Interviewer: A lone tryptophan sits on a strand at this site on the target, a GCN5-related N-acetyltransferase from Bacillota. The binder is a nanobody.

The target sequence is: MGTKNLSKIEIALEHSLFIVSLWDHDKLIGFGRIIGDEGITYVVSDIMVDPDYQRNGLGKVIMREIDSYLNKNTDEYAYVLLIANKPADRLYSQFGFDYVTPNSCGMKRKQNKV

The starting nanobody is: EVQLLESGGGEVQPGGSLRLSCAASGFTSDFPLESWYRQAPGKQREWVSTIDLDGNINYAESVKGRFTISRDNAKNTLYLQMSSLRAEDTAVYYCAKATRRKGARIIEINMYWGQGTLVTVKP

Predicted structure:
Amino acid sequence: MGTKNLSKIEIALEHSLFIVSLWDHDKLIGFGRIIGDEGITYVVSDIMVDPDYQRNGLGKVIMREIDSYLNKNTDEYAYVLLIANKPADRLYSQFGFDYVTPNSCGMKRKQNKV
Amino acid sequence: EVQLLESGGGEVQPGGSLRLSCAASGFTSDFPLESWYRQAPGKQREWVSTIDLDGNINYAESVKGRFTISRDNAKNTLYLQMSSLRAEDTAVYYCAKATRRKGARIIEINMYWGQGTLVTVKP
Repeated sequence: MGTKNLSKIEIALEHSLFIVSLWDHDKLIGFGRIIGDEGITYVVSDIMVDPDYQRNGLGKVIMREIDSYLNKNTDEYAYVLLIANKPADRLYSQFGFDYVTPNSCGMKRKQNKV
Repeated sequence: EVQLLESGGGEVQPGGSLRLSCAASGFTSDFPLESWYRQAPGKQREWVSTIDLDGNINYAESVKGRFTISRDNAKNTLYLQMSSLRAEDTAVYYCAKATRRKGARIIEINMYWGQGTLVTVKP
């Protein structure tokens, strides 16, 4: 049921530092957000474009807004990161994101089923 | 309110050419994305071509080499030069532009669409 997902989405939006939404009339066709503590650590998350609108540059539009926020609100010591699903890493590289391998790696906690 | 008006459609024979125009009015910011789409009868609307803010241009594979997108920022007009037209190019062609609404924490970007201009390539 989507009701639990809706309440968690509302919490996530409330706690996000920055949100970008793309709309075609009343249809949400693109999204992205930044979460973090406004000081040290920022995570770029949930970058997505509706499949019917992909490969036409909308992902870059979202990332420009993300990049603008980061340039305005972070200093050189901020730790800004994301997890890239390929091939989206090519998009993020255009905005100054680099791989952490081989010196570091990403790790994801395996969540229990409810 | 952003208003987009397409023009330049009409009937042509196979192999012919047409130039579509899209005039924009009612806006106060640049367009992060400007695009052409088309919709043939009974089919889903499909993407044709895009110019982004950096001036990067992309085309759908089906039109690459035959269509050229361009814009005239002084006239707020987007163009689609169509050449070597085929029957499968018959469709209503739509101009679409994304525009940014200002906001501090929440940015909304809206796609605006024109009413369309019909291109008919006779069999």

How do they meet?

Designer: All structures and binding effects here are computed, and none is measured. With each chain numbered sequentially, that tryptophan is target Trp23. The binder's CDR3 loop pairs backbone to backbone with its strand, at target Ile19, Ser21 and Trp23. CDR1 and CDR2 meet a helix carrying target Lys60, Val61 and Arg64, while the framework touches target Asp24 and Asn56. This design is our first baseline.

Interviewer: What happens with Thr99Leu, Arg105Tyr and Ile107Val in CDR3?

Designer: Predicted affinity falls, so the baseline stays. Tyr105 keeps the backbone pairing but loses arginine's hydrogen bonds to the backbone of target Leu13 and Ser16, and its packing against Leu17. Binder Ile106 also leaves target Ile19. Val107 adds contact with target Val20, and position 99 makes no lasting contact. No single edit can be blamed.

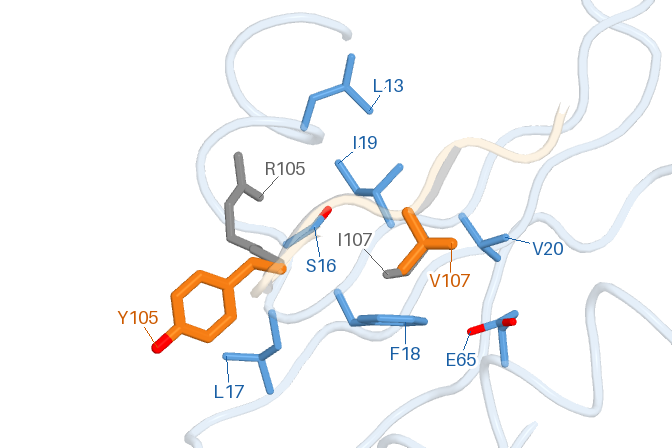
Ile107Val and Arg105Tyr, with old side chains gray and new ones orange, beside target Leu13, Ser16 and Phe18 in blue. Only one of the repeated predictions is pictured each time, with dashes for its possible hydrogen bonds; the text counts only contacts that most of the models share.

Interviewer: And Ile106Ala, Ile109Asn and Met111Leu, along the same loop?

Designer: Predicted affinity is about unchanged, and none is kept. Ala106 still touches target Ile19. Asn109 exchanges packing against target Val61 for a hydrogen bond to the Ser21 backbone, and Leu111 shifts from target Asp24 to Tyr53. The strand pairing survives, which may explain the tolerance.

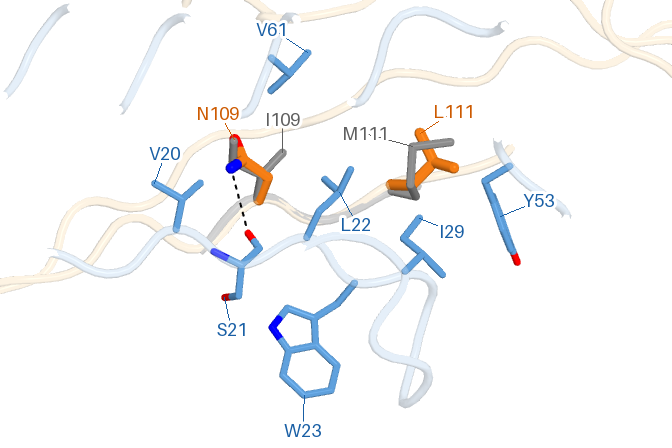
Ile109Asn and Met111Leu near target Ser21, Trp23, Tyr53 and Val61.

Interviewer: What about Ala98Leu, Gly103Arg and Glu108Thr, also in CDR3?

Designer: Predicted affinity rises, and this variant becomes the baseline. Where alanine made no lasting contact, Leu98 reaches target Leu58 and Val61. Arg103 has no steady partner, and Thr108 only grazes the strand. Binder Phe31 and Leu53 also meet target Val61, as binder Leu33 leaves it. Covering that hydrophobic patch is a plausible cause, though the edits come together.

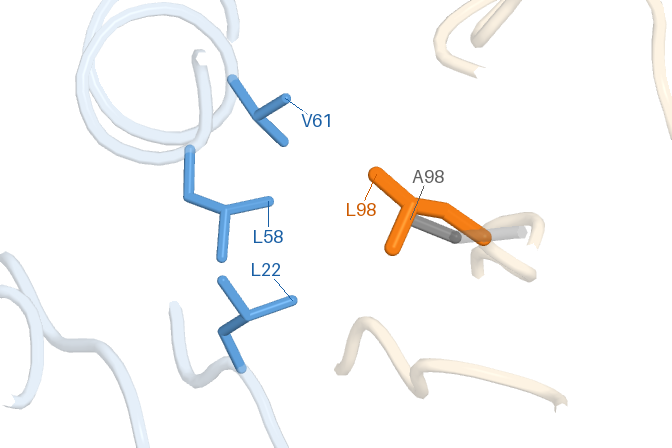
Ala98Leu beside target Leu22, Leu58 and Val61.

Interviewer: How do Phe31Thr and Leu33Val in CDR1 fare with Arg105Leu?

Designer: They leave predicted affinity about level and are dropped. The smaller CDR1 side chains give up packing against target Gly57, Leu58 and Val61. Leu105 loses arginine's side-chain hydrogen bonds but lies against target Leu17 and Phe18. Apparently the lost contacts are dispensable in this combination.

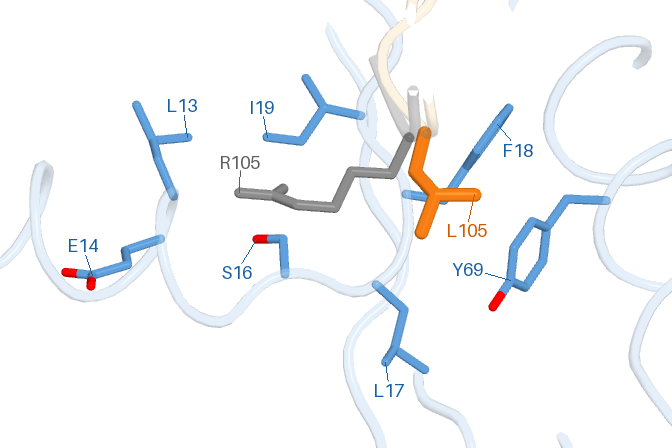
Arg105Leu near target Ser16, Leu17 and Phe18.

Interviewer: Suppose the edits are Asp30Gly in CDR1 and Ile109Ala in CDR3.

Designer: Predicted affinity holds steady, as does the baseline. Position 30 has no stable contact either way. Ala109 preserves the backbone bonds to target Ser21 and Trp23 and still touches Leu22, suggesting that bulk is unnecessary here.

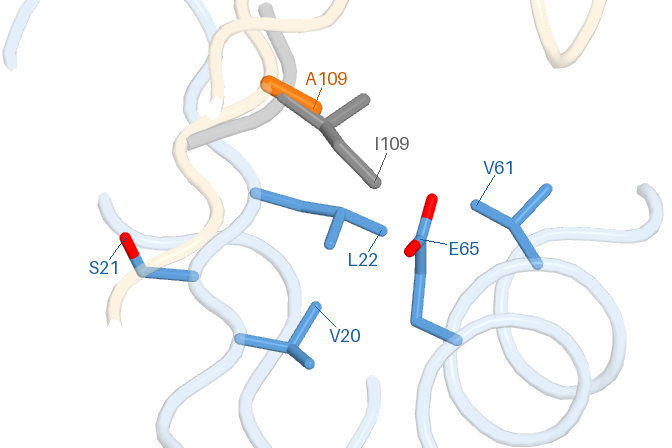
Ile109Ala beside target Ser21, Leu22 and Val61.

Interviewer: What of Asp54Pro and Asn56Asp in CDR2, with Arg100Asp in CDR3?

Designer: Predicted affinity falls sharply, and the variant is discarded. Pro54 loses a salt bridge to target Lys60 and rests against Arg64, although binder Asp56 forms its own bridge to that lysine. Asp100 loses arginine's packing and salt bridge with target Glu65, which an acid would tend to repel. The broken charge pairs may matter, as may proline's rigid backbone.

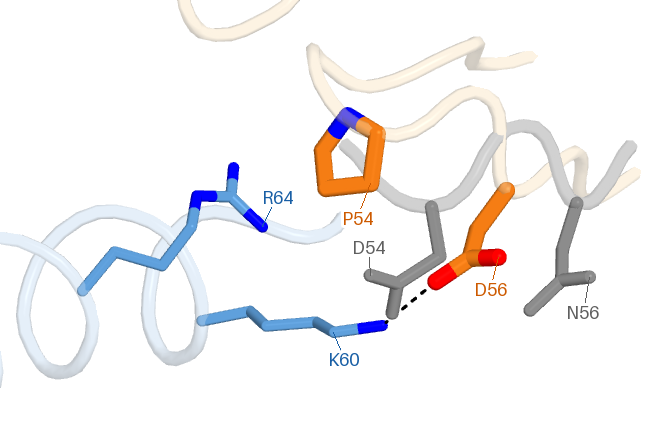
Asp54Pro and Asn56Asp with target Lys60 and Arg64.

Interviewer: Back in CDR3, what do Leu98Gly, Arg105Lys and Thr108Ser do?

Designer: They bring a large decrease in predicted affinity, so the baseline stands. Lys105 retains arginine's contacts and Ser108 gains a hydrogen bond to target Ser21, but Gly98 gives up target Leu58 and Val61. I suspect the missing leucine, perhaps along with glycine's flexibility, though that edit is not isolated.

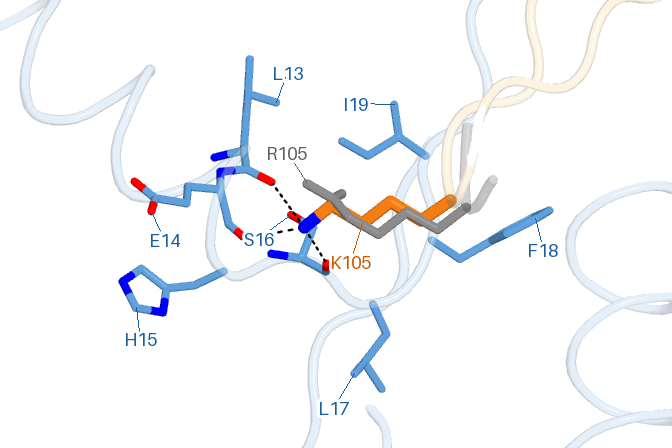
Arg105Lys near target Leu13, Glu14, Ser16 and Leu17.

Interviewer: And Asp30Arg, Leu53His and Ile107Val, one in each loop?

Designer: There is no clear change in predicted affinity, and nothing carries forward. Arg30 finds no steady partner. His53 hydrogen-bonds to target Arg64 but loses leucine's contact with Lys60 and Val61, possibly an even trade. Val107, branched like isoleucine, keeps the same contacts.

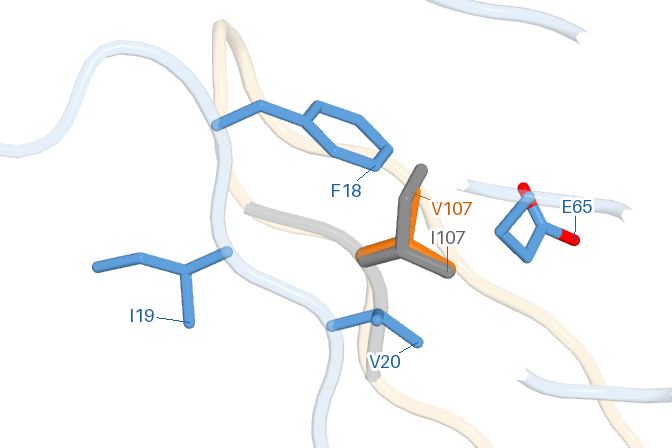
Ile107Val among target Phe18, Val20 and Glu65.

Interviewer: How about Asp30Glu, Arg105Phe and Thr108Gln?

Designer: Predicted affinity stays much the same, so these are left behind. Glu30 makes no lasting contact, Gln108 settles against target Trp23, and Phe105 retains only the backbone bond to target Ile19. Since an aromatic ring is tolerated here, losing arginine's contacts may not by itself explain the earlier tyrosine variant.

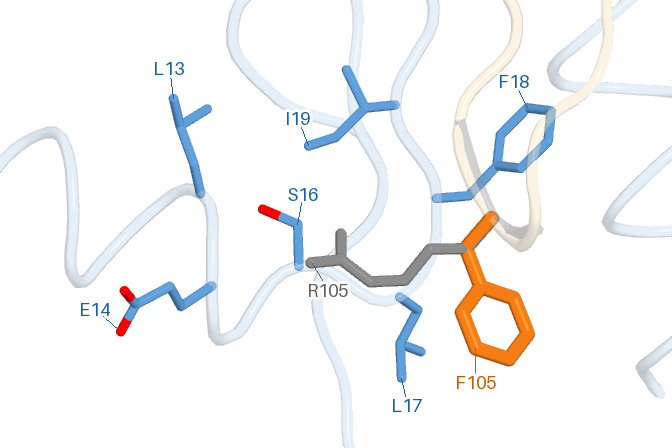
Arg105Phe beside target Leu17, Phe18 and Ile19.

Interviewer: What follows from Phe31Ile, Leu98Pro and Ile107Leu?

Designer: Predicted affinity decreases, and the baseline is retained. Ile31 still touches target Val61, while Leu107 keeps the strand pairing but loses target Val20. Pro98 no longer reaches target Leu58 or Val61. That echoes the glycine variant and supports the inference that Leu98 is useful.

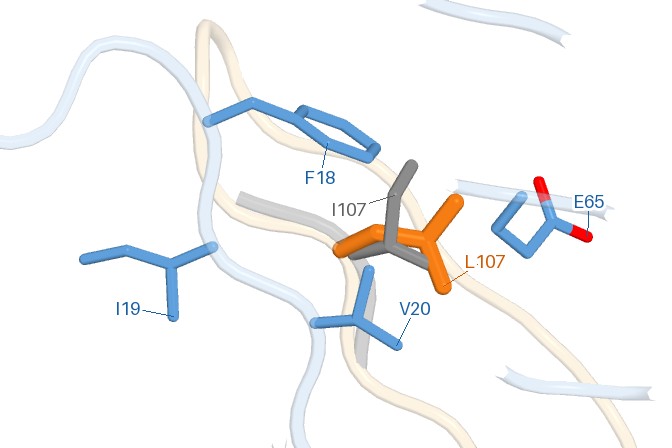
Ile107Leu with target Phe18, Val20 and Glu65.

Interviewer: Take Ile107Val, Asn110Ser and Met111Tyr, all in CDR3.

Designer: Predicted affinity hardly moves, and the edits are set aside. Val107 loses target Val20 this time, and position 110 only brushes target Trp23 either way. The larger Tyr111 adds target Asp24 and Ile29 to methionine's contacts, with no evident net benefit.

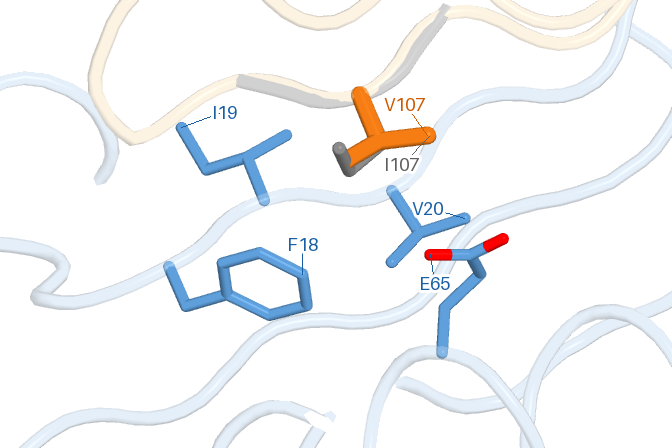
Ile107Val near target Phe18, Ile19, Val20 and Glu65.

Interviewer: What does Asn58Leu in CDR2 do alongside Ile109Ala?

Designer: Predicted affinity increases, and both edits join the baseline. Binder Leu58 packs against target Asn56, where its predecessor had no steady contact. Ala109 keeps the strand contacts, binder Thr50 regains a hydrogen bond to the backbone of target Asn56, and binder Asp52 switches from target Lys60 to Arg64. Because the earlier Ile109Ala variant was neutral, the leucine's packing seems the likelier contributor.

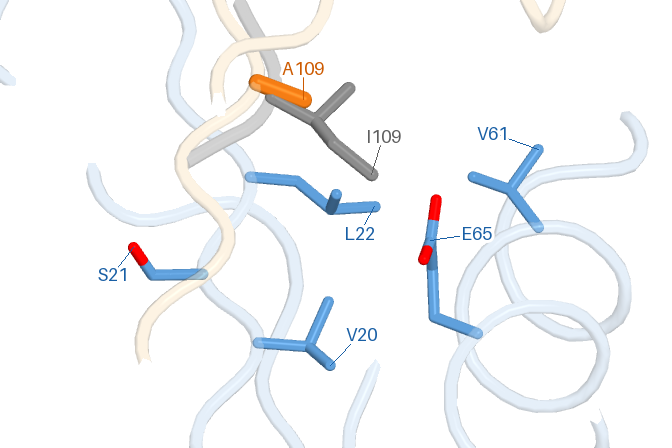
Ile109Ala with target Val20, Ser21 and Leu22.

Interviewer: And Pro32Leu in CDR1 with Asn110Ser?

Designer: This pair lowers predicted affinity and is not kept. Leu32 makes fuller contact with target Val61 than proline did, and Ser110 still skims target Trp23. Elsewhere, binder Arg100 and Ala109 lose packing against target Glu65 and Leu22, respectively. Proline may help shape CDR1, but the contacts do not settle the cause.

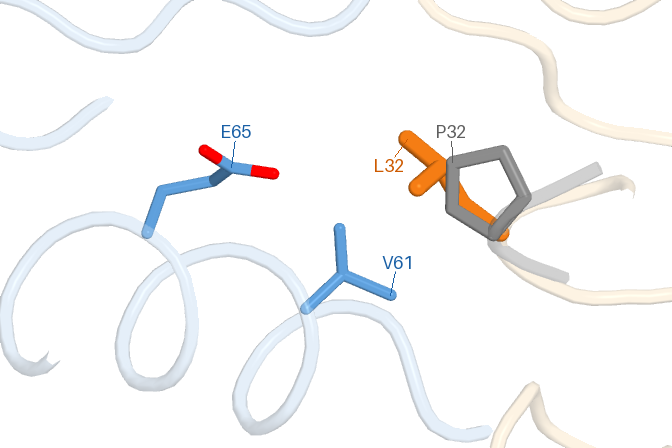
Pro32Leu beside target Val61 and Glu65.

Interviewer: What if Asn110Ser comes with Leu53Glu in CDR2?

Designer: Predicted affinity is essentially unchanged, so the baseline remains. Glu53 lies against target Arg64 without forming a salt bridge, whereas this baseline's leucine has no steady contact. Ser110 stays peripheral. Its presence in another neutral variant points toward Pro32Leu as the cause of the preceding fall.

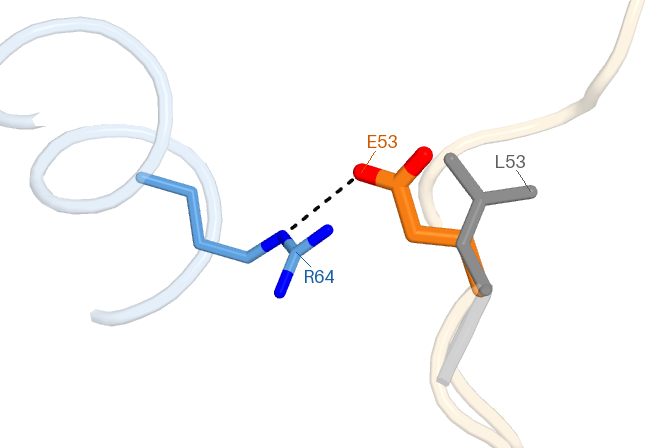
Leu53Glu next to target Arg64.

Interviewer: How does the binder respond to Asn56Tyr, Arg105Ile and Ile107Phe?

Designer: Predicted affinity falls steeply, and the edits are rejected. The complex cannot be modelled reliably, so the new contacts are unknown. Phenylalanine might crowd the space Ile107 occupied among target Phe18, Val20 and Glu65, but that is conjecture.

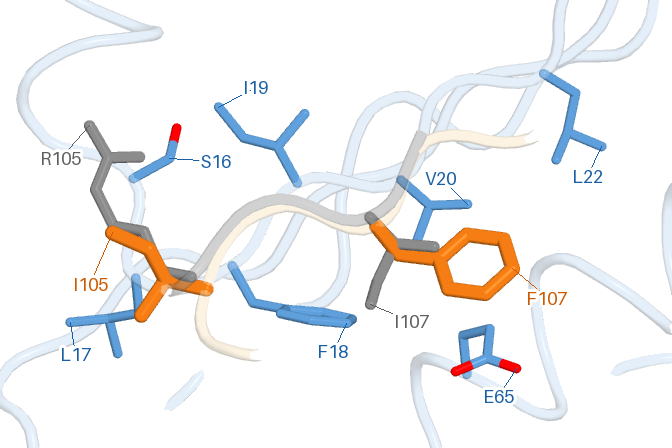
Ile107Phe and Arg105Ile with target Leu17, Phe18, Val20 and Glu65.

Interviewer: What about Asn56Asp, Lys102Gln and Ile107Val?

Designer: Predicted affinity rises, making this the baseline. Binder Asp56 turns a glancing contact into a salt bridge with target Lys60, which binder Asp52 and Asp54 now also engage. In CDR3, Gln102 removes a positive charge near target Lys72, while Val107 preserves isoleucine's contacts. Better charge matching is the likely reason, though neither charge edit is isolated, and Asp56 did not rescue the variant lacking Asp54 and Arg100.

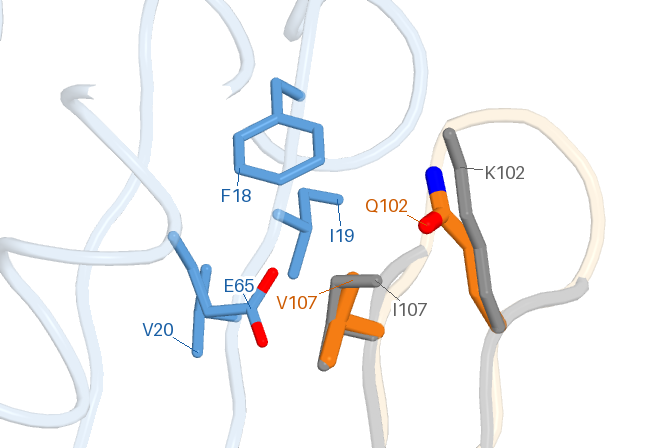
Ile107Val and Lys102Gln near target Phe18, Val20 and Glu65.

Interviewer: And Leu33Ile in CDR1 with Thr50Arg in CDR2?

Designer: Predicted affinity decreases, and neither is adopted. Ile33 trades target Leu58 for target Asn56. Arg50 still touches that asparagine but loses threonine's hydrogen bond to its backbone, and binder Leu58 loses contact with it too. The long arginine may crowd this loop, although either edit could contribute.

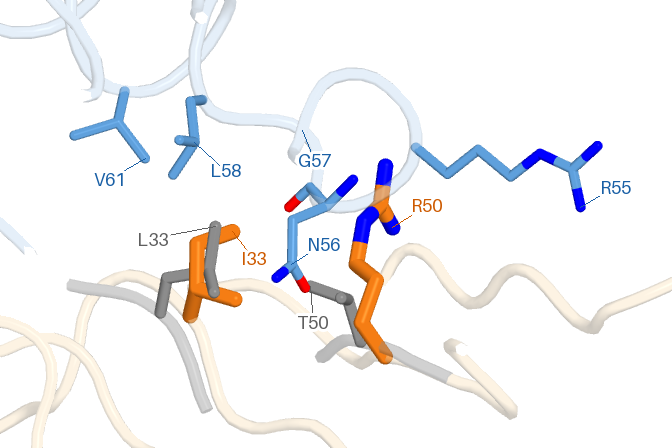
Leu33Ile and Thr50Arg around target Arg55, Asn56, Leu58 and Val61.

Interviewer: Which design is best overall?

Designer: The one carrying Asn56Asp, Asn58Leu, Ala98Leu, Lys102Gln, Gly103Arg, Ile107Val, Glu108Thr and Ile109Ala. Its predicted affinity is far above the start's, and its interface is modelled with confidence.

Its sequence is: EVQLLESGGGEVQPGGSLRLSCAASGFTSDFPLESWYRQAPGKQREWVSTIDLDGDILYAESVKGRFTISRDNAKNTLYLQMSSLRAEDTAVYYCAKLTRRQRARIVTANMYWGQGTLVTVKP

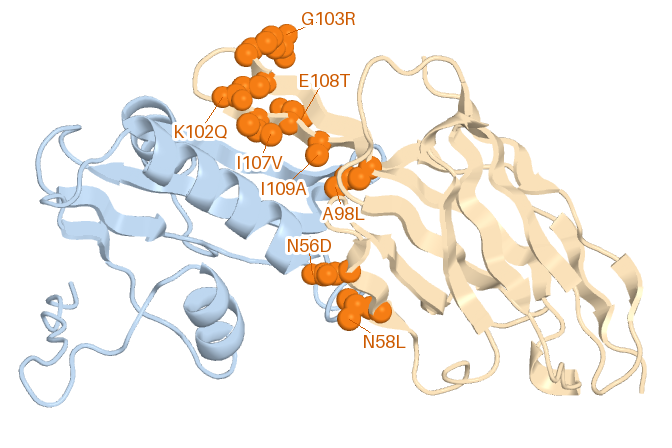
The final complex, with the target pale blue, the binder pale orange and side chains that differ from the start as orange spheres.

Interviewer: So what does this target want from a binder?

Designer: The predictions favor a CDR3 whose positions 105, 107, 109 and 111 pair with the backbone of target Ile19 through Trp23. Side chains there have some freedom: isoleucine or valine suits 107, alanine suffices at 109, and 111 accepts leucine or tyrosine as well as methionine. Arg105 adds hydrogen bonds but appears replaceable in some combinations.

They also favor leucine at binder 98, against the hydrophobic patch around target Val61, and binder Thr50 and Leu58 around target Asn56. Charges should complement the target, with aspartates at binder 52, 54 and 56 facing target Lys60 and Arg64, Arg100 facing target Glu65, and a neutral residue at 102.

The edits to avoid, remembering that each comes with others, are glycine or proline at 98, leucine for Pro32, arginine at 50, proline at 54 with an acid at 100, and possibly an aromatic ring at 107. Extra contacts alone do not reliably raise predicted affinity. The favored designs keep the strand paired while covering the helix and matching its charges.